# Designing a minibinder against a transposase IS110-like N-terminal domain-containing protein

The target is a transposase IS110-like N-terminal domain-containing protein from Flavobacteriaceae.

Target sequence: MKIMETIGIDVSKVTLDVCIHSNQELATFENSNKGFAQLLKWGYRSSPHPKEHIFIAFEHTGLYSERLSEYLSERDIPHAMISGLEIKRSLGIARGKDDRIDASKIALYA

Starting binder sequence: SMSEEELRKSLEELIGEILEEAKKEDEEEIRKLIEEFLEVMDKNGLEDYVEFFRDLLSSLVAAKPKSEQAVELMKEFMMSIVDSVLKQAQ

Predicted structure:
């Protein structure tokens, strides 16, 4: 099975900023169960790729991202939480360039 | 004295095993396999990436994949990162 689309999410306390890698479509949703459902509906509709080839990636921001991860896990939706601090340390050790991570960059790395 | 290709294959096999055990929720086996993965990295010149992969692998296990489809996509994601790391480490 091959990843053909990555949806990147920048998770904040109140909002989710979402980017679809293939077409750079952007949207913002509430960081809540209602917002999670709207995000999935929008993301699967907006991507030209079928759901079976879509991977979701977002920064691990503690409690704010764990709710999203739990919601996705309950639905068996493949995803990864990526630590922004650990990415920064790895880039620094491996001669890192830019310390900022946003939804579009997260979507690119998948 | 692993070649890069042998190292890649070893890491890929371990990721597959970790994700299959994550489906079973066998916490003890998962922990053993993660430590084995990290030891392979440490012994093959990738020690600077050990903590990054520890966190990443733990995160993938916490995502609790249930189907072969989810496992395959998560494995492909991990291998894209492994390939990036191998390219940078040369």

All structures and binding changes described here are computed predictions, not experimental observations.

## Round 1: D48N

Binder D48, in helix 3, makes no lasting contact with the target. Does removing its charge matter?

Prediction: The substitution is predicted to be neutral. The pose shifts, but asparagine finds no steady partner either, which probably explains the indifference. The starting sequence remains the working design.

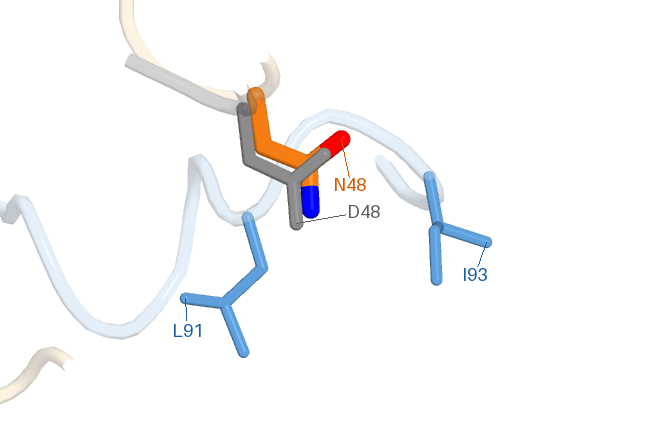
D48N near target L91 and I93, with the old side chain gray, the new one orange and target residues blue. Only one of the repeated predictions is pictured each time, with dashes for its possible hydrogen bonds; the text counts only contacts that most of the models share.

## Round 2: F52T+P65R+E72K

Binder F52 rests against target E86, I87 and S90, P65 grazes target D76, and E72 contacts target M1 and hydrogen-bonds to its backbone. What happens when all three change?

Prediction: Binding is predicted to diminish sharply, and no reliable pose emerges. Losing the aromatic ring may contribute, but the three effects cannot be separated. None is kept.

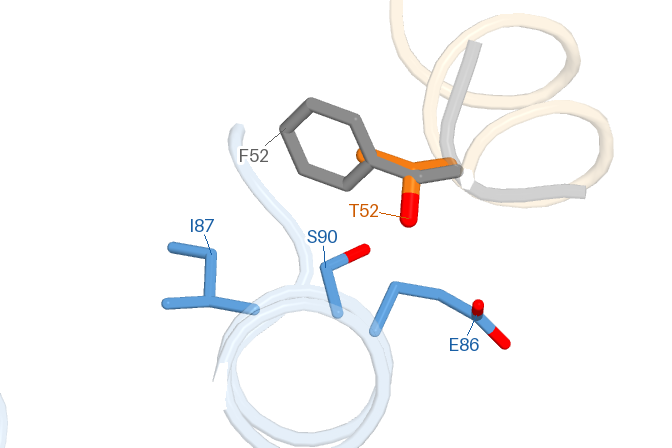
F52T overlaid on the earlier pose, with target E86, I87 and S90.

## Round 3: A70K

Binder A70, in helix 4, lightly touches target D76 and P78. How does lysine fare here?

Prediction: It is predicted to be highly damaging and is dropped. The binder has no dependable placement, suggesting that lysine is too long for this spot despite the nearby negative charge.

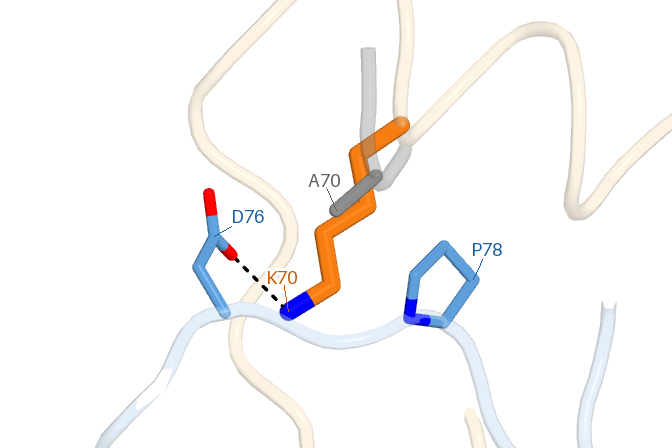
A70K beside target D76 and P78.

## Round 4: S59L

Binder S59, in helix 3, lies against target strand residue M81 and hydrogen-bonds to its backbone. What does leucine do?

Prediction: The modelled interaction gets much weaker, with no well-defined complex. Leucine lacks the hydroxyl and adds bulk, probably a poor trade so close to a backbone. S59 stays.

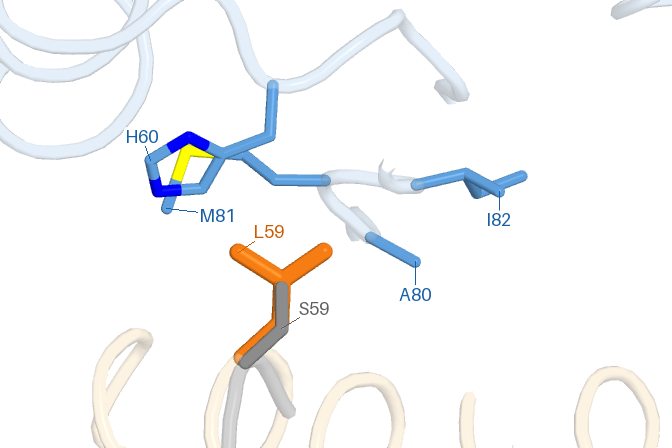
S59L overlaid on the earlier pose, with target H60, A80, M81 and I82.

## Round 5: F77L

Binder F77, in helix 4, nestles among target F55, A80, I82 and A110. What follows from a smaller hydrophobic side chain?

Prediction: Leucine is expected to reduce affinity severely, leaving the pose uncertain. This nonpolar patch seems to need the size and flat shape of phenylalanine, which is retained.

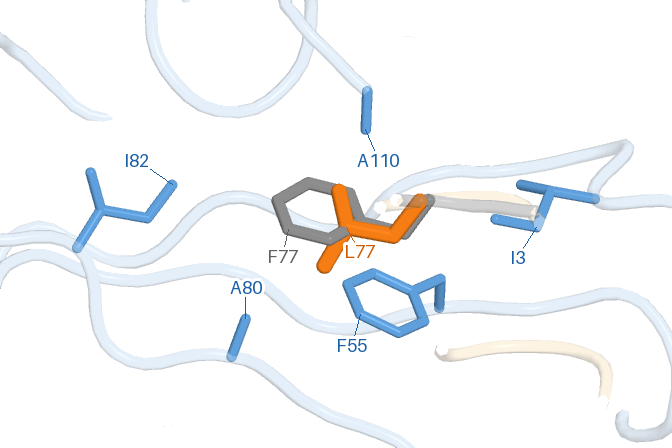
F77L overlaid on the earlier pose, with target I3, F55, A80, I82 and A110.

## Round 6: L73D

Binder L73, in helix 4, sits against target M1, I3 and P78. What is the effect of aspartate?

Prediction: It is predicted to be strongly deleterious, and no convincing pose forms. Burying a charge among greasy side chains is the likely cost. L73 stays.

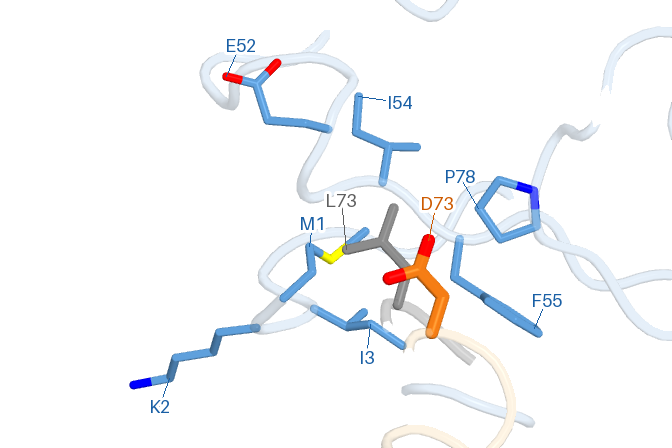
L73D near target M1, I3, F55 and P78.

## Round 7: E51L+L60M+A70L

Binder E51 just reaches target R89, L60 leans on target A80, and A70 brushes target D76 and P78. How does this trio perform?

Prediction: The set is predicted to diminish binding greatly and is discarded. Crowding at binder position 70 is one possibility, but without a trustworthy pose or separate tests the cause stays open.

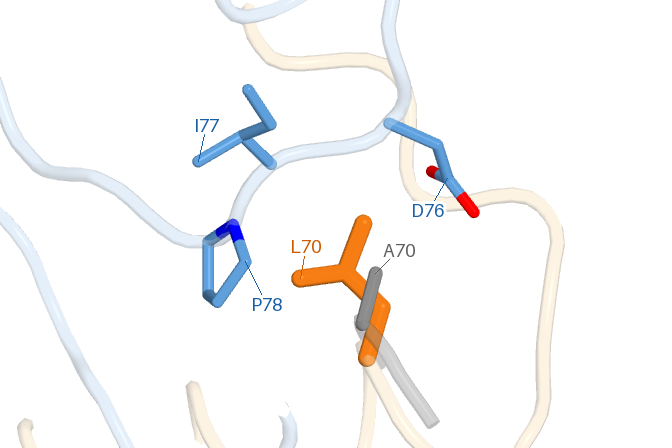
A70L beside target D76, I77 and P78.

## Round 8: Q69H

Binder Q69, in helix 4, touches target M1 and E52 and hydrogen-bonds to the latter's backbone. What does histidine change?

Prediction: The substitution is predicted to boost binding and joins the working design. Histidine makes the same contacts, so they do not explain the gain, though its less flexible side chain might hold them more easily.

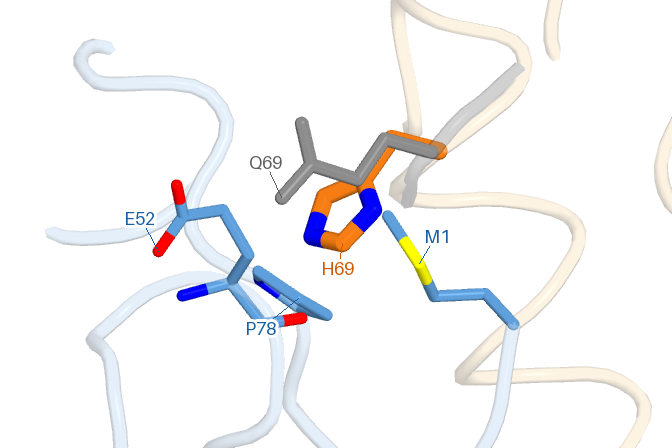
Q69H with target M1, E52 and P78.

## Round 9: M74I

Binder M74, in helix 4, contacts target F55. How does a branched side chain compare?

Prediction: Isoleucine is predicted to be tolerated, with no clear gain, so M74 stays. It still meets target F55, although binder L60 loses contact with target A80. One nonpolar residue apparently stands in for another.

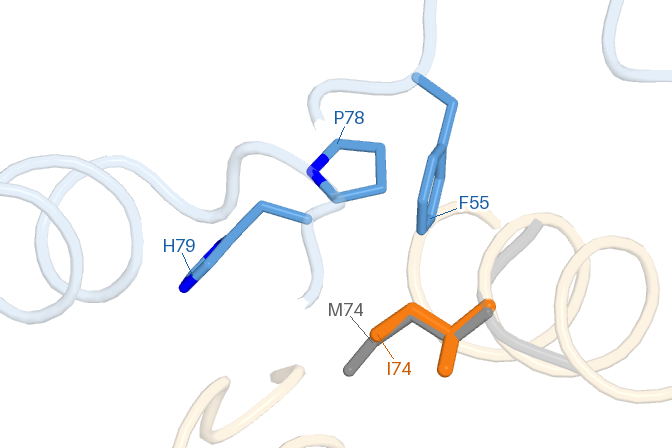
M74I with target F55, P78 and H79.

## Round 10: E72Q+L73N+F77V

Binder E72 hydrogen-bonds to the backbone of target M1, L73 meets target M1, I3 and P78, and F77 covers the patch around target F55. What comes of changing them together?

Prediction: The modelled interaction becomes far weaker and its geometry unreliable. Reduced hydrophobic packing would fit rounds 5 and 6, though no substitution is isolated. All are dropped.

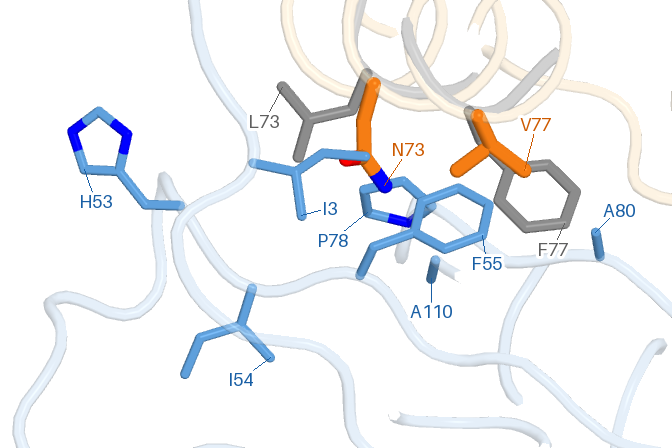
L73N and F77V overlaid on the earlier pose, with target I3, F55, P78 and A80.

## Round 11: D48W+P65H+F77W

In the working design, binder D48 skims target R89, P65 skims target D76, and F77 fills the hydrophobic patch. What do three aromatic replacements bring?

Prediction: They are expected to reduce affinity drastically, with no settled pose, and are set aside. Tryptophan may overfill the space around binder position 77, but either companion could be responsible.

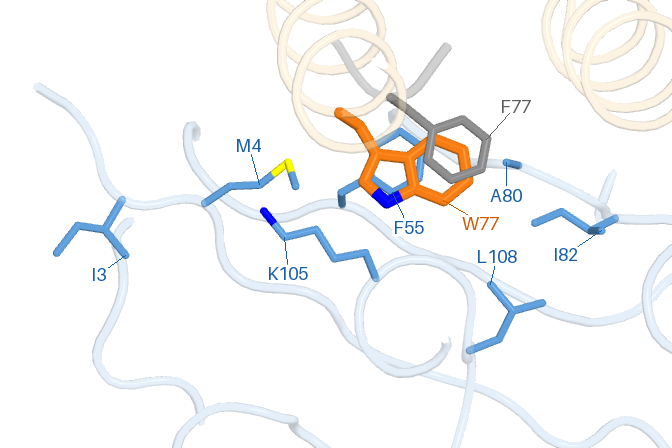
F77W among target I3, F55, A80 and I82.

## Round 12: E76D

Binder E76, in helix 4, lies along target K2 and I3 and hydrogen-bonds to the I3 backbone. What if it is one carbon shorter?

Prediction: Aspartate is expected to enhance affinity and enters the working design. It preserves those contacts, while binder L73 now also reaches target K2. The shorter side chain may let the helix sit more snugly against the target's N-terminus.

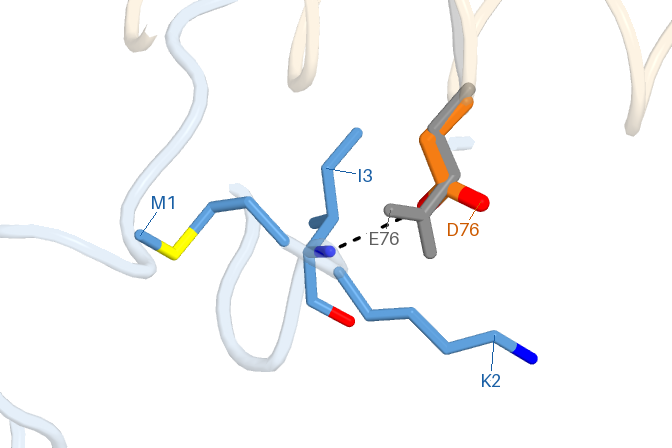
E76D with target M1, K2 and I3.

## Round 13: F52Y+P65I+Q88M

Binder F52 contacts target E86, I87 and S90, P65 lightly meets target D76, and Q88 has no regular partner. How does this combination fare?

Prediction: It is predicted to be very damaging, yields no credible pose and is not kept. As in round 2, binder positions 52 and 65 change together, so neither can be singled out.

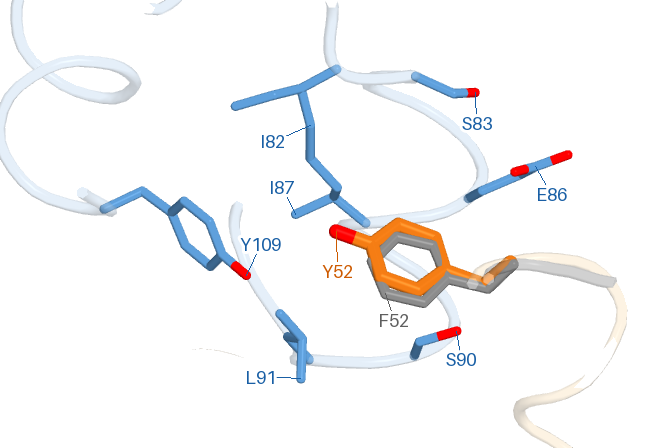
F52Y overlaid on the earlier pose, with target E86, I87 and S90.

## Round 14: Y49V+L73K+D76Y

Binder Y49 has no stable contact, L73 touches target M1, K2, I3, H53 and P78, and binder D76 hydrogen-bonds to the target I3 backbone. What results from replacing all three?

Prediction: Predicted binding falls steeply, with no clear placement. A buried charge at binder position 73 and a lost hydrogen bond at 76 are plausible, unseparated causes. The working design stands.

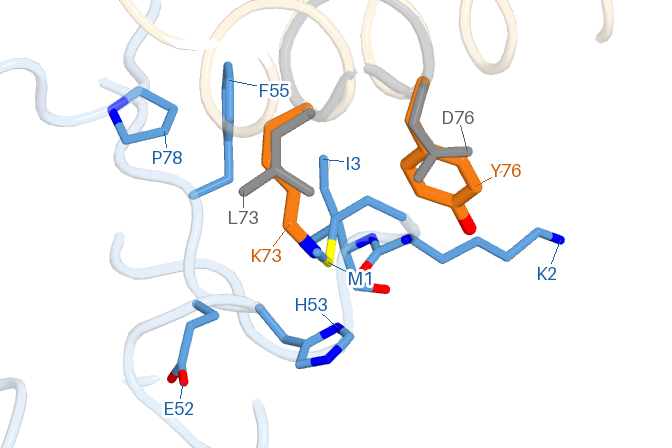
L73K and D76Y overlaid on the earlier pose, with target M1, K2, I3 and P78.

## Round 15: S67D

Binder S67, in the loop between helices 3 and 4, hydrogen-bonds to target D76 through both backbone and side chain. What does aspartate do here?

Prediction: The change is predicted to be severely deleterious, leaving the complex ill-defined. It probably trades a hydrogen bond for repulsion between two acids. S67 remains.

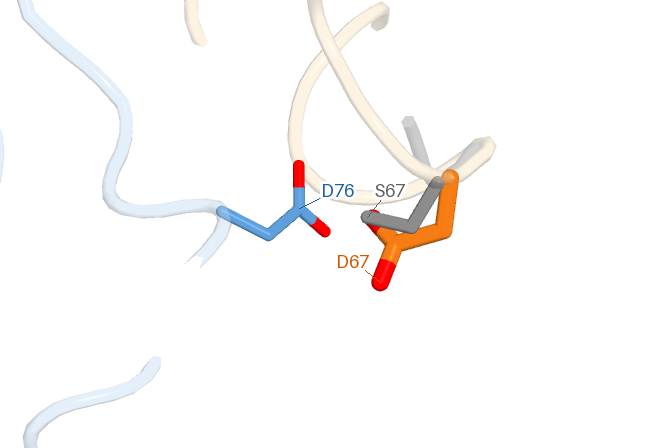
S67D overlaid on the earlier pose, with target D76.

## Round 16: M74R

Binder M74 now only grazes target F55, P78 and H79. What happens with arginine?

Prediction: The modelled interaction weakens dramatically and no firm pose is found. A large, charged group likely fits poorly in these mostly nonpolar surroundings, and it is discarded.

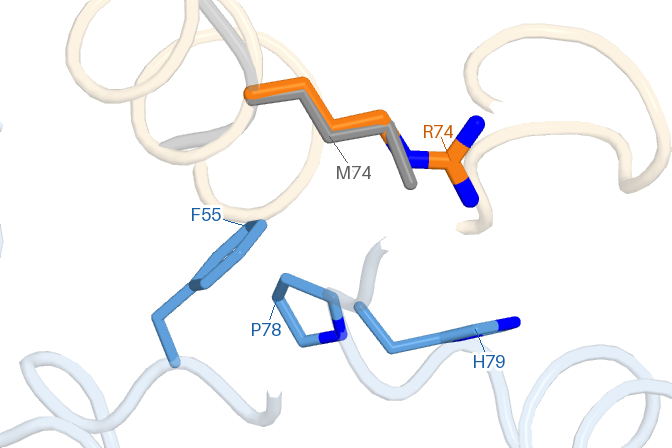
M74R overlaid on the earlier pose, with target F55, P78 and H79.

## Round 17: M74N

How does a small, uncharged polar residue compare with binder M74 and its light contact with target F55, P78 and H79?

Prediction: Asparagine is predicted to diminish binding, though less than arginine, and M74 stays. It contacts target F55, and binder H69 gains target P78, while binder L60 loses target A80. That loss also accompanied isoleucine, so polarity is the likelier cause.

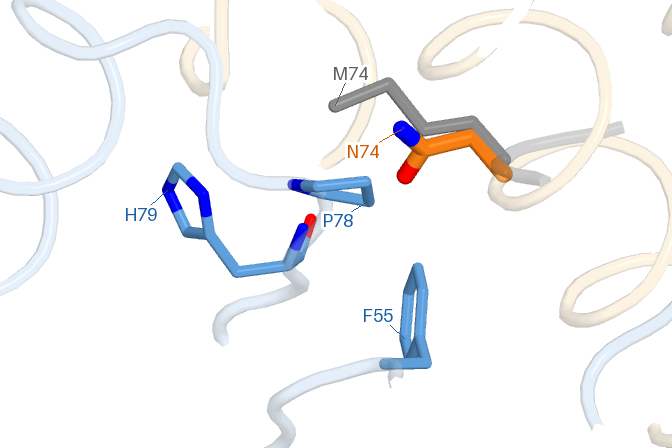
M74N with target F55, P78 and H79.

## Round 18: S59N+K66A+D76I

Binder S59, K66 and D76 hydrogen-bond to the backbones of target M81, S73 and I3, respectively, and K66 also engages target D76. What is their combined replacement worth?

Prediction: Affinity is expected to drop heavily, and the pose becomes doubtful. Several polar anchors are probably disturbed at once, with unknown individual costs. None of these substitutions is kept.

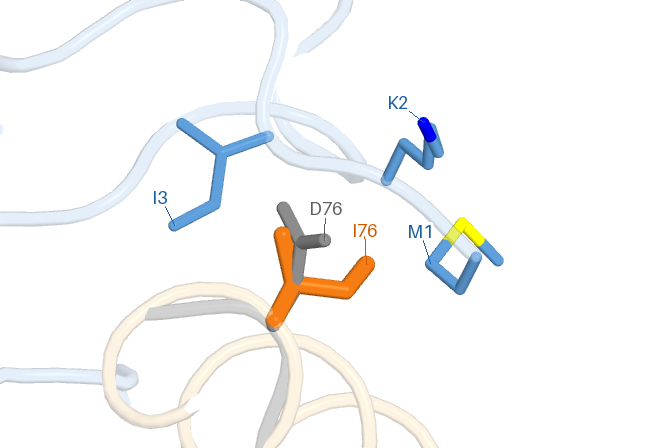
D76I overlaid on the earlier pose, with target M1, K2 and I3.

## Round 19: L60M+A70T+S80R

Binder L60 rests on target A80, A70 brushes target D76 and P78, and S80 has no consistent contact. How do these changes play out?

Prediction: Together they are predicted to be advantageous, and all are adopted. Binder M60 keeps the contact with target A80. Binder T70 hydrogen-bonds to the side chain and backbone of target D76 and sits against target P78, while binder R80 hydrogen-bonds to the target I3 backbone. Binder M74 also settles onto target F55, and binder F77 reaches target I3.

The new hydrogen bonds plausibly help, but no single substitution can take the credit. L60M also appeared in round 7, so methionine can evidently be accommodated in suitable company.

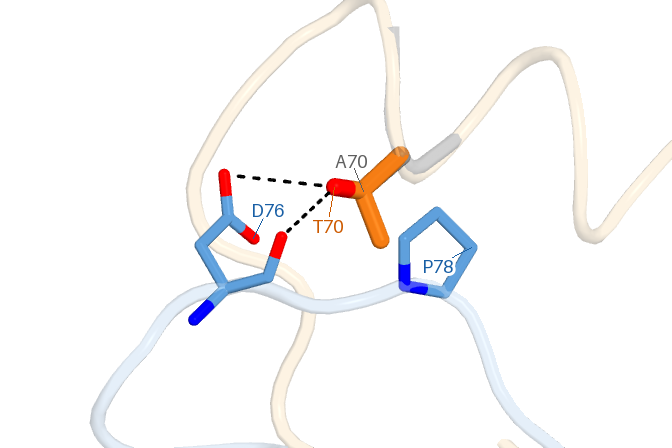
A70T with target D76 and P78.

## The final design

The best design carries L60M+Q69H+A70T+E76D+S80R. It is predicted to bind far better than the starting sequence, with a confidently modelled interface.

Final binder sequence: SMSEEELRKSLEELIGEILEEAKKEDEEEIRKLIEEFLEVMDKNGLEDYVEFFRDLLSSMVAAKPKSEHTVELMKDFMMRIVDSVLKQAQ

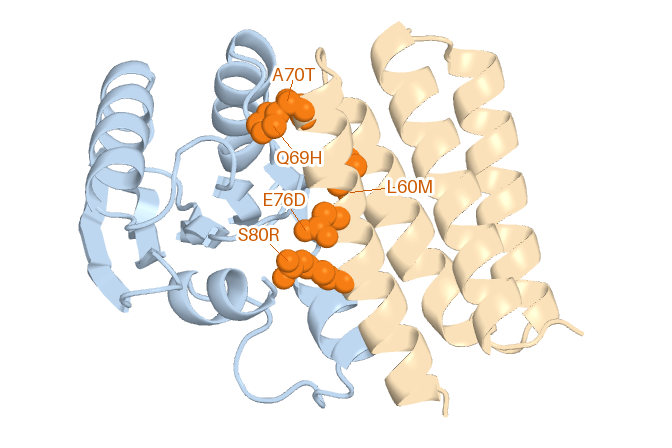
The final complex, with the target pale blue, the binder pale orange and the substituted side chains as orange spheres.

## What this target wants from a binder

The predictions favor a hydrophobic center: binder F77 against target I3, F55, A80 and I82, binder L73 against the target's N-terminus and P78, and methionine or isoleucine at binder position 74. Binder M60 covers target A80 and binder F52 meets the helix around target I87, though neither position was varied alone.

Around this center, they favor polar side chains that can hydrogen-bond, often to exposed backbone. Binder S59 pairs with target M81, K66 with target S73, H69 with target E52, and S67 and T70 with target D76. Binder D76 and R80 both reach target I3. The support for T70 and R80 comes only from a combined change.

On the binder, the predictions argue against charge at positions 73 and 74, asparagine at 74, an acid at 67, long or bulky replacements such as leucine at 59 and lysine at 70, and shrinking F77.